Target, a dynein light chain from Digenea: MDRSYGRALRSMNDRVNTCIVKCVDMSEEMQQEAIAVSTTALQEYNIEKDIAKYIKKEFDKQYGPPWHCIVGRNYGSYVTHEVNHFIYFYSGQTAILLFRSG

Starting design, a 93-residue minibinder: ELRPTWINPFSSGNAEVSYVSDDNTYTIRQQRLPGGRIRVEATDDNGRTASRTVDISDLRPHRLDLDNLKIFIIKDKDDSRPRVRVFAIRLDQ

This is the structural model for those sequences.
């Protein structure tokens, strides 16, 4: 049994996108959109900077600026965000932090 | 209304992140160095950089500023291993 990280073998359908939400203060609808936009960004771009730009710009467009996006690995953070406008999740080994603060 | 939120875990190892805001795009690196030190470096889109090297055993907070970005270097008093955190806080709030 894989006891540490939930890395059990997955079906072919699941191995492209492993998404684990770690912390959220966001409507269910917006949460699902954040995951969808991020999945698209990860498919289209290999550079973390480009991934973060895509996600930030899409959320500015859909929900109004100013959004902030942090993409990377092995980081901790402390941010101040607007209520109901924050999500932190992993897609594979990539940690994505997305929040509105302005 | 604004809400502060922490994201764990803390890490004293190497890290690299990209942070995108309206004003700038930053690359932030944390690098473990010999002798129990950590280097934190930020670079913006214009090639400007700021960096700071801190001793992991020095538990006093430190700060690194670049453009409108403040990065707080905080070593946790957690009992067995000081940890370094990198924060992104927008200054013009």
């Amino acid at each position: 049994m894989d006891r540490s990280y939930g890395r059990a073998l997955r079906s072919m359908n699941d191995r492209v996108n492993t998404c684990i939400v770690k912390c959220v203060d966001m409507s269910e609808e917006m949460q699902q959109e954040a995951i969808a936009v991020s999945t698209t960004a990860l498919q289209e771009y290999n550079i973390e900077k480009d991934i973060a730009k895509y996600i930030k710009k899409e959320f500015d467009k859909q929900y109004g600026p100013p959004w902030h996006c942090i993409v990377g690995r092995n980081y901790g953070s402390y941010v101040t965000h607007e209520v109901n406008h924050f999500i932190y999740f992993y897609s594979g080994q990539t940690a994505i932090l997305l929040f509105r603060s302005g | 209304e604004l809400r502060p939120t922490w994201i764990n875990p803390f890490s004293s190892g190497n890290a690299e992140v990209s942070y995108v805001s309206d004003d700038n795009t930053y690359t932030i690196r944390q690098q473990r160095l010999p002798g129990g030190r950590i280097r934190v470096e930020a670079t913006d889109d214009n090639g400007r950089t700021a960096s700071r090297t801190v001793d992991i055993s020095d538990l006093r907070p430190h700060r690194l500023d670049l453009d409108n970005l403040k990065i707080f270097i905080i070593k946790d008093k957690d009992d067995s291993r000081p940890r370094v955190r990198v924060f992104a806080i927008r200054l013009d709030q």

The site centred on two target strands. Binder strand 1 paired backbone to backbone with the target's S77, V79 and H81, and strand 2 with its C69, V71 and R73. Between those target strands lay a loop carrying N74 and Y75, and alongside ran a helix presenting E48, K49, A52, K53 and K56. All structures and binding changes here are computational predictions, and none was measured. Mutations always refer to the binder.

The first variant, F10P+N14D, raised predicted affinity over the starting design. Both positions lay in the loop joining binder strands 1 and 2. F10 had made no steady contact, whereas P10 rested against the target's N74. Residue 14 went from grazing N74 to hydrogen bonding with it through the backbone, and binder S11 gained hydrogen bonds to it too. Proline may have helped set the loop's shape, though neither mutation was tested alone. This became the running best.

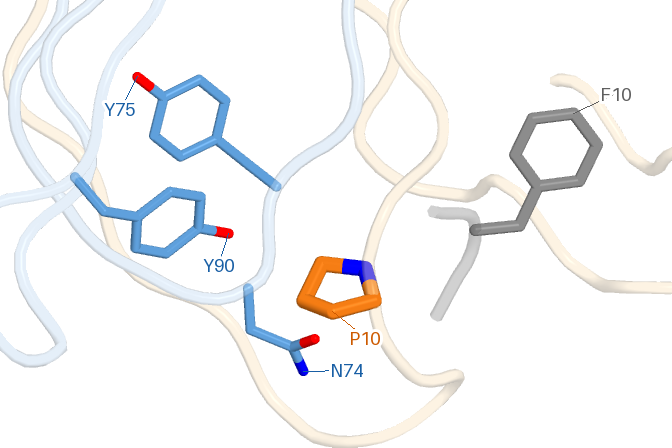
F10P near target N74, Y75 and Y90, with the old binder laid onto the new pose, the old side chain gray, the new one orange and target residues blue. Throughout, dashed lines are the polar contacts of just the one model drawn; the description keeps to bonds found in a majority of the models.

With E16N+R90Y+L91E, computed binding went down sharply, and the variant was dropped. In strand 2, residue 16 lost its backbone pairing with target R73. Near the C-terminus, binder R90 had leaned on target Y78, and L91 on target V79 and F99, but neither replacement kept a steady contact. Putting a charge on a hydrophobic patch is usually costly, although the lost pairing could matter as much.

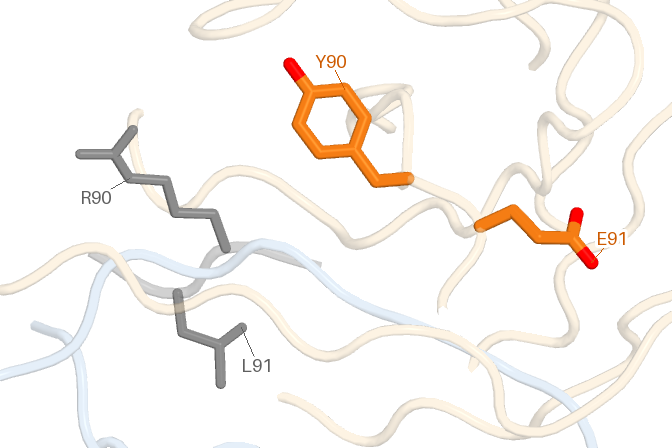
L91E and R90Y, with the old binder laid onto the new pose and no target residue close enough to draw.

T5V+V17L+D22G sent computed binding up and became the running best. In strand 1, V5 gave up threonine's hydrogen bond to target H81 but packed against that ring and F86, a suitable setting for a nonpolar, strand-favoring residue. L17 kept valine's contacts with target I70 and Y75, though not G72. In a binder loop, G22 lost a salt bridge to target K56 but also removed a negative charge near target D60. Any of these trades could have supplied the gain.

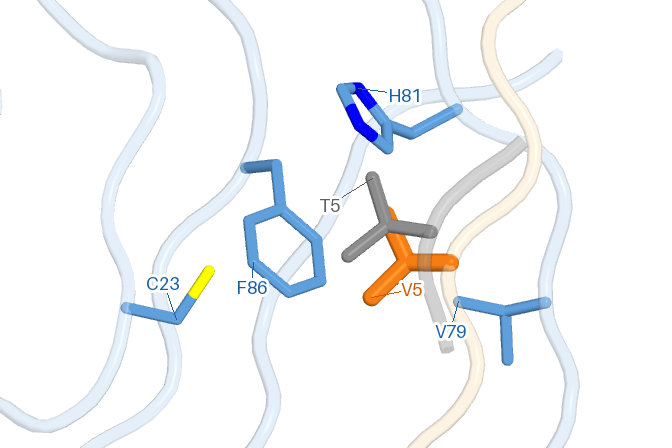
T5V among target C23, V79, H81 and F86.

Predicted affinity was essentially unchanged by E1S+R90E, so the running best stayed. At the N-terminus, S1 stopped packing on target V83 but kept the backbone hydrogen bond to it. Binder position 90 had no steady contact in this design with either charge. Neither side chain appeared to contribute much.

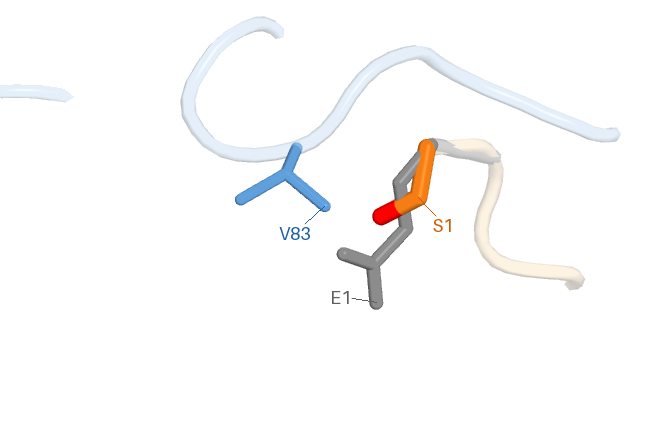
E1S beside target V83.

Next came P9S+S11T+L17F, and predicted affinity rose. F17 reached target G72 as well as I70 and Y75. Glycine has no side chain, so it leaves a flat surface that an aromatic ring can cover. In the binder loop, residue 9 shifted from target Y75 and G76 to N74, T11 kept one of serine's hydrogen bonds to N74, and P10 moved onto target Y90. Ring and loop were both plausible contributors, and all three mutations entered the running best.

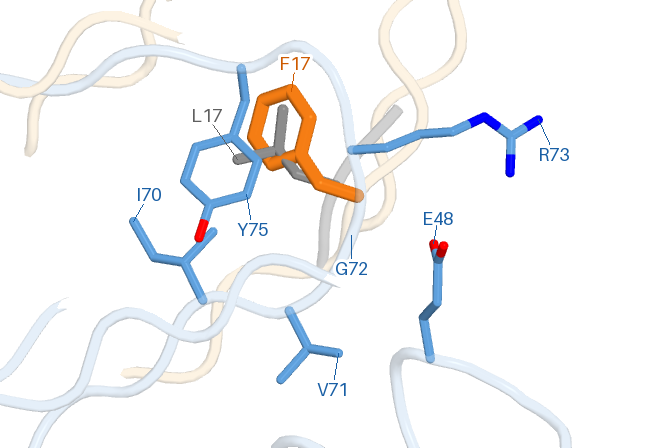
L17F with target E48, I70, V71, G72, R73 and Y75.

F17L+Q30H+D92L brought a large fall in predicted affinity and was discarded. Leucine still met target I70 and Y75 but left G72 uncovered, and binder E16 lost a salt bridge to target R73. Position 30 in strand 3 and position 92 in the tail made no steady contact before or after. That pointed toward position 17, without excluding effects on the binder's fold.

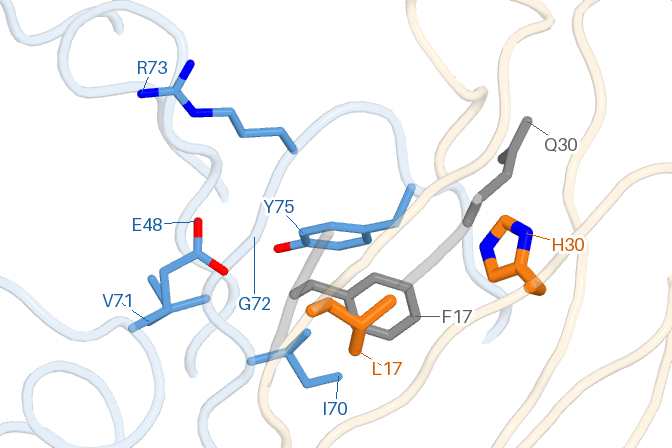
F17L and Q30H, with target I70, G72 and Y75 among the residues drawn.

Computed binding went down with S9P+R85V, which was not kept. Proline returned to target Y75 and G76, while binder P10 left target Y90 and F17 slipped off G72. V85, in strand 8, only brushed target G76, and neighbouring binder V86 lost its backbone pairing with that glycine. The rigid proline may have imposed a loop shape that disturbed nearby contacts.

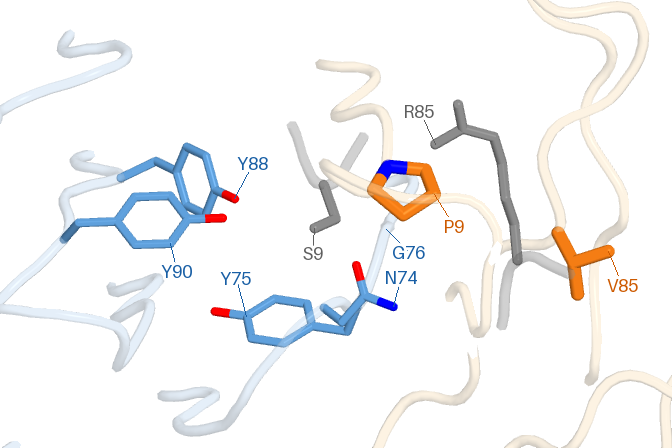
S9P and R85V near target N74, Y75, G76, Y88 and Y90.

For L2P+W6F+F17L, predicted affinity fell steeply, leaving the running best in place. L2 had lain across target T80 and E82, but P2 reached only T80, and binder E1 lost its backbone bond to target V83. Proline lacks an amide hydrogen and fits poorly in many strand positions, so it may have frayed this end. F6 still packed on target Y78, while L17 again missed G72.

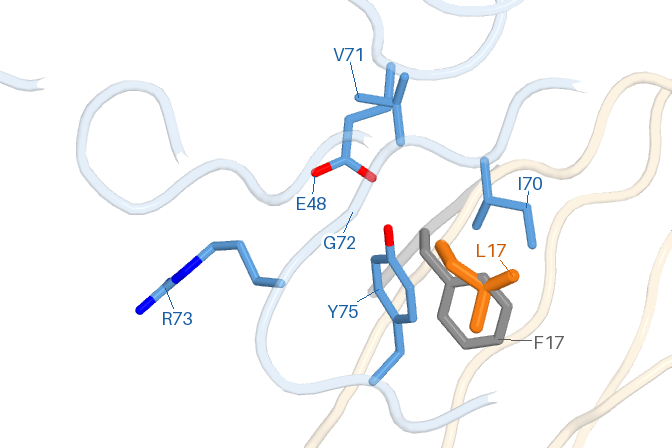
F17L beside target I70, G72, Y75 and their neighbours.

L2H+S9F+A15V lowered computed binding and was set aside. H2 retained target T80 and E82 and added H81, and V15 sat against target N74 as alanine had. F9 moved from N74 to target G76, while binder F17 lost G72 and E16 lost its salt bridge to target R73. A bulky ring in the loop may have unsettled the start of strand 2.

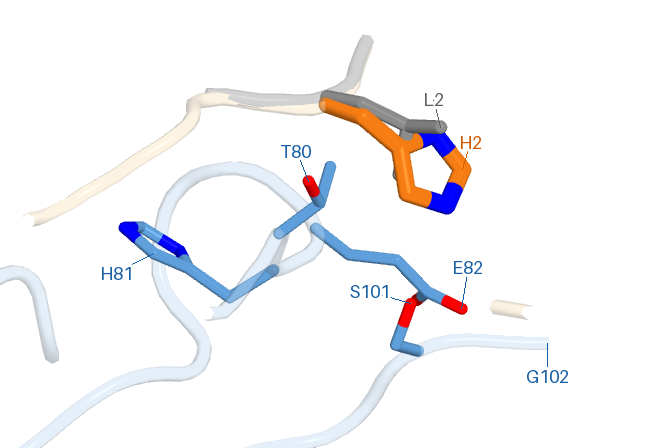
L2H with target T80, H81, E82, S101 and G102.

Computed binding dropped a long way with L2P+F17L+R85V, so it too was rejected. P2 made only glancing contact with target T80 and H81, and the N-terminal backbone bond to target V83 disappeared again. L17 lacked the G72 contact, and V85 found no steady partner. Both variants combining P2 and L17 had now done very badly.

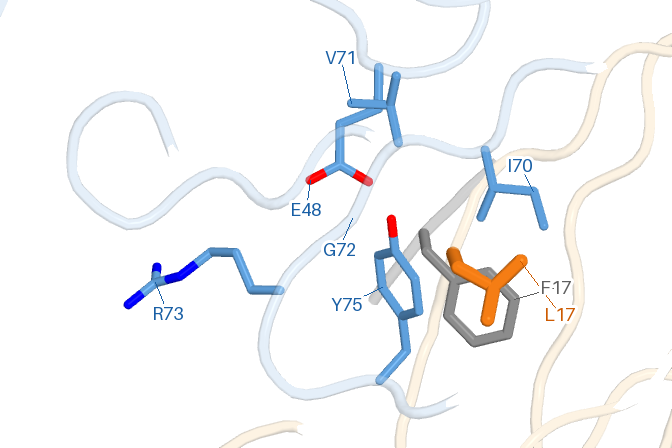
F17L against the target surface around I70, G72 and Y75.

W6F+F17L reduced predicted affinity and did not replace the running best. The smaller ring at position 6 stayed on target Y78, but L17 missed target G72 and binder I7 lost target F86. This pair had fallen further when accompanied by L2P, which suggests that proline at position 2 carried a cost of its own.

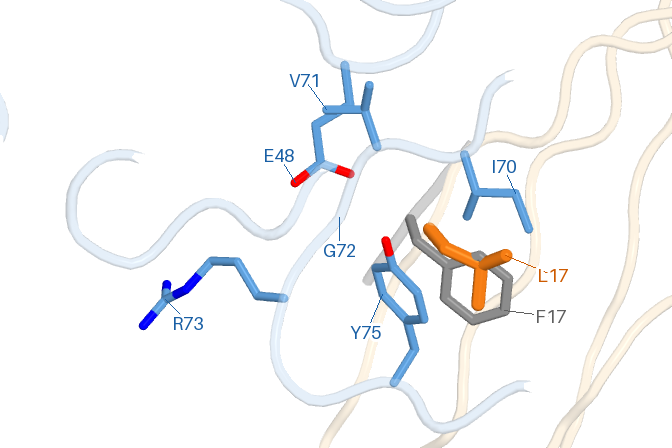
F17L near target E48 and the I70 to Y75 stretch.

With D14N+S18Q+F87Y, predicted affinity fell heavily, and nothing was carried forward. N14 kept the backbone bond to target N74, and Y87 in strand 8 shifted from target G76 and S77 to S77 and Y78. Q18 still paired with target V71 and packed on E48 and K49, but lost serine's hydrogen bond to the K49 backbone. Glutamine was probably too long to make that bond, though the other mutations may share the blame.

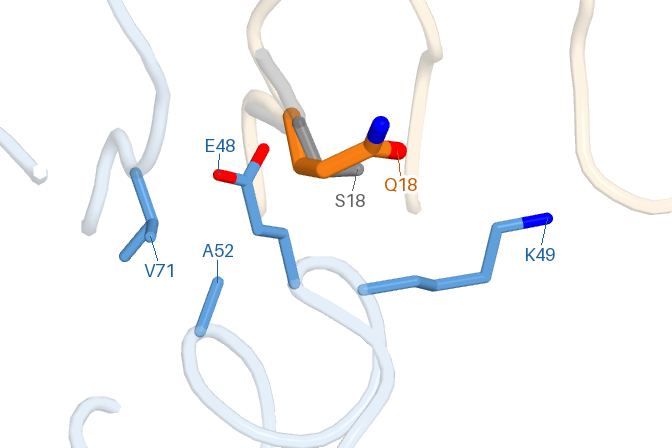
S18Q among target E48, K49, A52 and V71.

S9P+T25V took computed binding down and was abandoned. In strand 3, V25 added target K49 to threonine's contact with K53. P9 again sat on target Y75 and G76, binder P10 left target Y90, and binder V86 lost its pairing with G76. The repeated pattern made the proline a likelier cause than the valine.

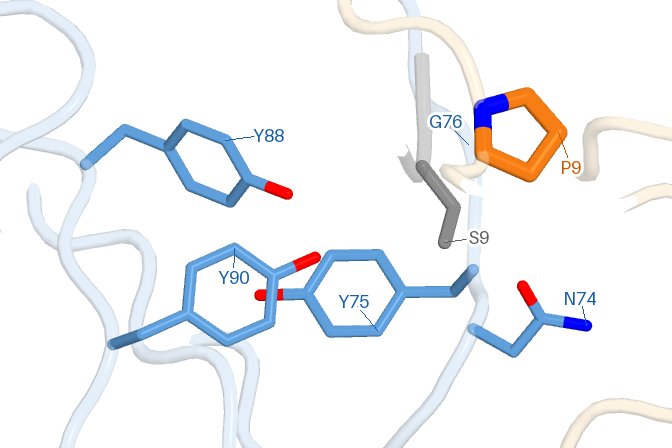
S9P near target N74, Y75, G76, Y88 and Y90.

Predicted affinity also fell for W6F+S9P, and the running best held. F6 preserved the contact with target Y78, while P9 traded target N74 for Y75 and G76, and binder P10 once more left target Y90. Restoring P9 had now accompanied a decline with three different partners, which suggests that serine suited this loop better.

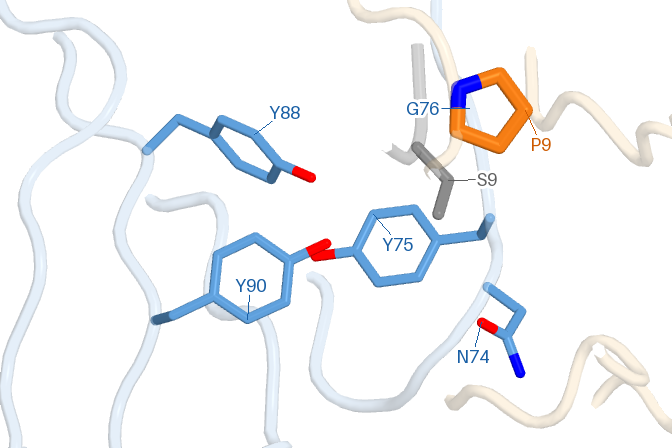
S9P by the target's N74, Y75 and G76, with Y88 and Y90 also drawn.

E1L+S18A+V20F made computed binding go down and was not adopted. L1 added packing on target V83, but A18 had no hydroxyl to bond with the target's K49 backbone. F20 met the same target residues as valine, A52, K53 and K56, while binder S21 lost its packing on target H68 and T25 on K53. The larger ring may have crowded the helix, and the missing hydrogen bond offered another explanation.

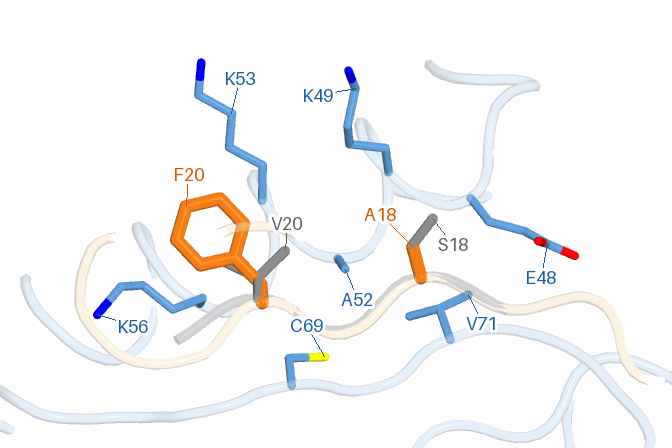
V20F and S18A with target E48, K49, A52, K53, K56, C69 and V71.

A large drop in predicted affinity followed P4W+F17Y+Y19R, which was discarded. W4 spread from target Y78 onto V79 and T80, yet binder I7 lost target F86 and L97. Y17 kept target I70 and Y75 but lost G72, perhaps because its hydroxyl displaced the ring. R19 still lay on I70, now bringing a charge to a hydrophobic surface. The wider reach at position 4 did not compensate.

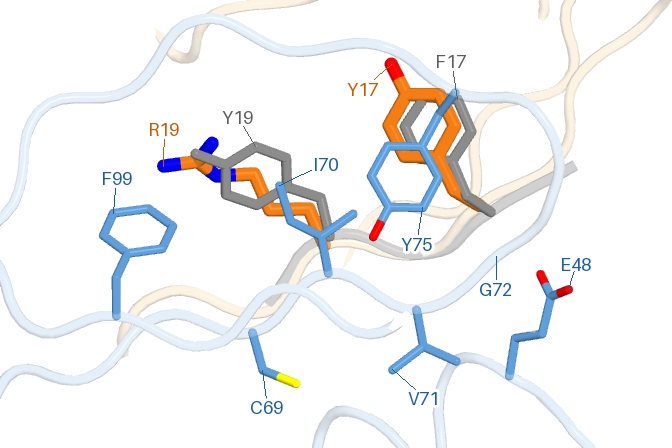
F17Y and Y19R with target E48, C69, I70, V71, G72, Y75 and F99.

V5I+A88R lowered predicted affinity, so the running best remained. I5 kept its pairing with target V79 and packed on H81 as well as F86. In strand 8, A88 had made backbone hydrogen bonds to target G76 and S77, whereas R88 lost both and only skimmed Y78. The long side chain probably disrupted that close approach.

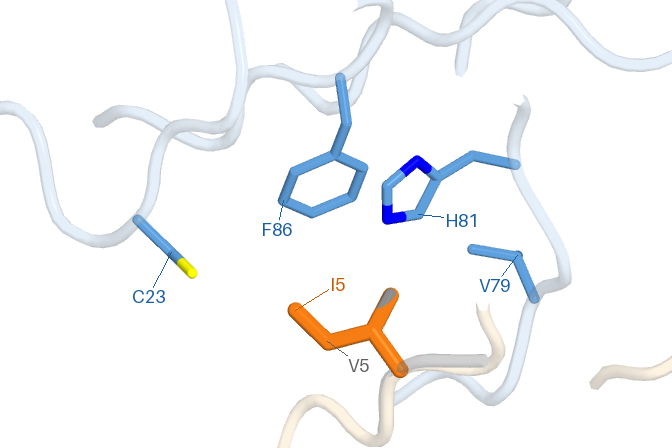
V5I among target C23, V79, H81 and F86.

The overall best came from the fifth variant and carried T5V+P9S+F10P+S11T+N14D+V17F+D22G relative to the start. Its predicted affinity was far higher than the starting design's, and its interface was modelled with confidence.

Final design: ELRPVWINSPTSGDAEFSYVSGDNTYTIRQQRLPGGRIRVEATDDNGRTASRTVDISDLRPHRLDLDNLKIFIIKDKDDSRPRVRVFAIRLDQ

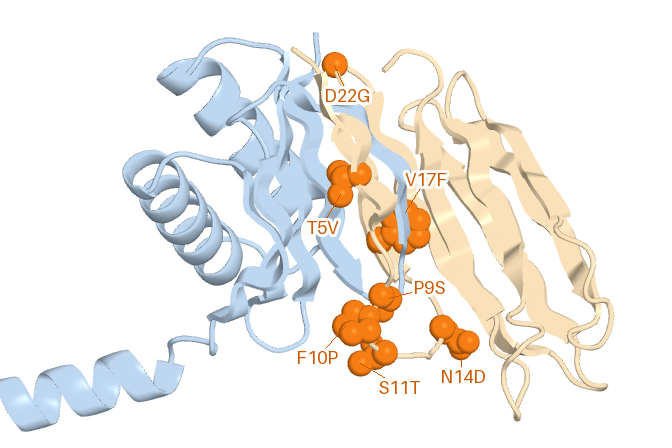
The whole final complex, with the target pale blue, the binder pale orange and side chains that differ from the start as orange spheres.

For this target, the predictions favored intact backbone pairing from binder strands 1 and 2, supported by binder V86 and A88 at target G76. Strand 1 carried leucine at 2, tryptophan at 6 on target Y78, and hydrophobic residues at 5 and 7 toward target F86. The loop did best with a small polar residue at 9, proline at 10, and hydrogen bonds from 11 and 14 to target N74. In strand 2, the favored set was E16 beside target R73, phenylalanine at 17 over target I70, G72 and Y75, serine at 18 for the K49 backbone, an aromatic at 19 and compact valine at 20.

The predictions argued against proline at 2 or 9, leucine or tyrosine in place of F17, losing the serine at 18, and bulk at 20 or 88. Because mutations came in groups, these are mostly inferences, firmest for positions 2, 9 and 17, where the pattern recurred.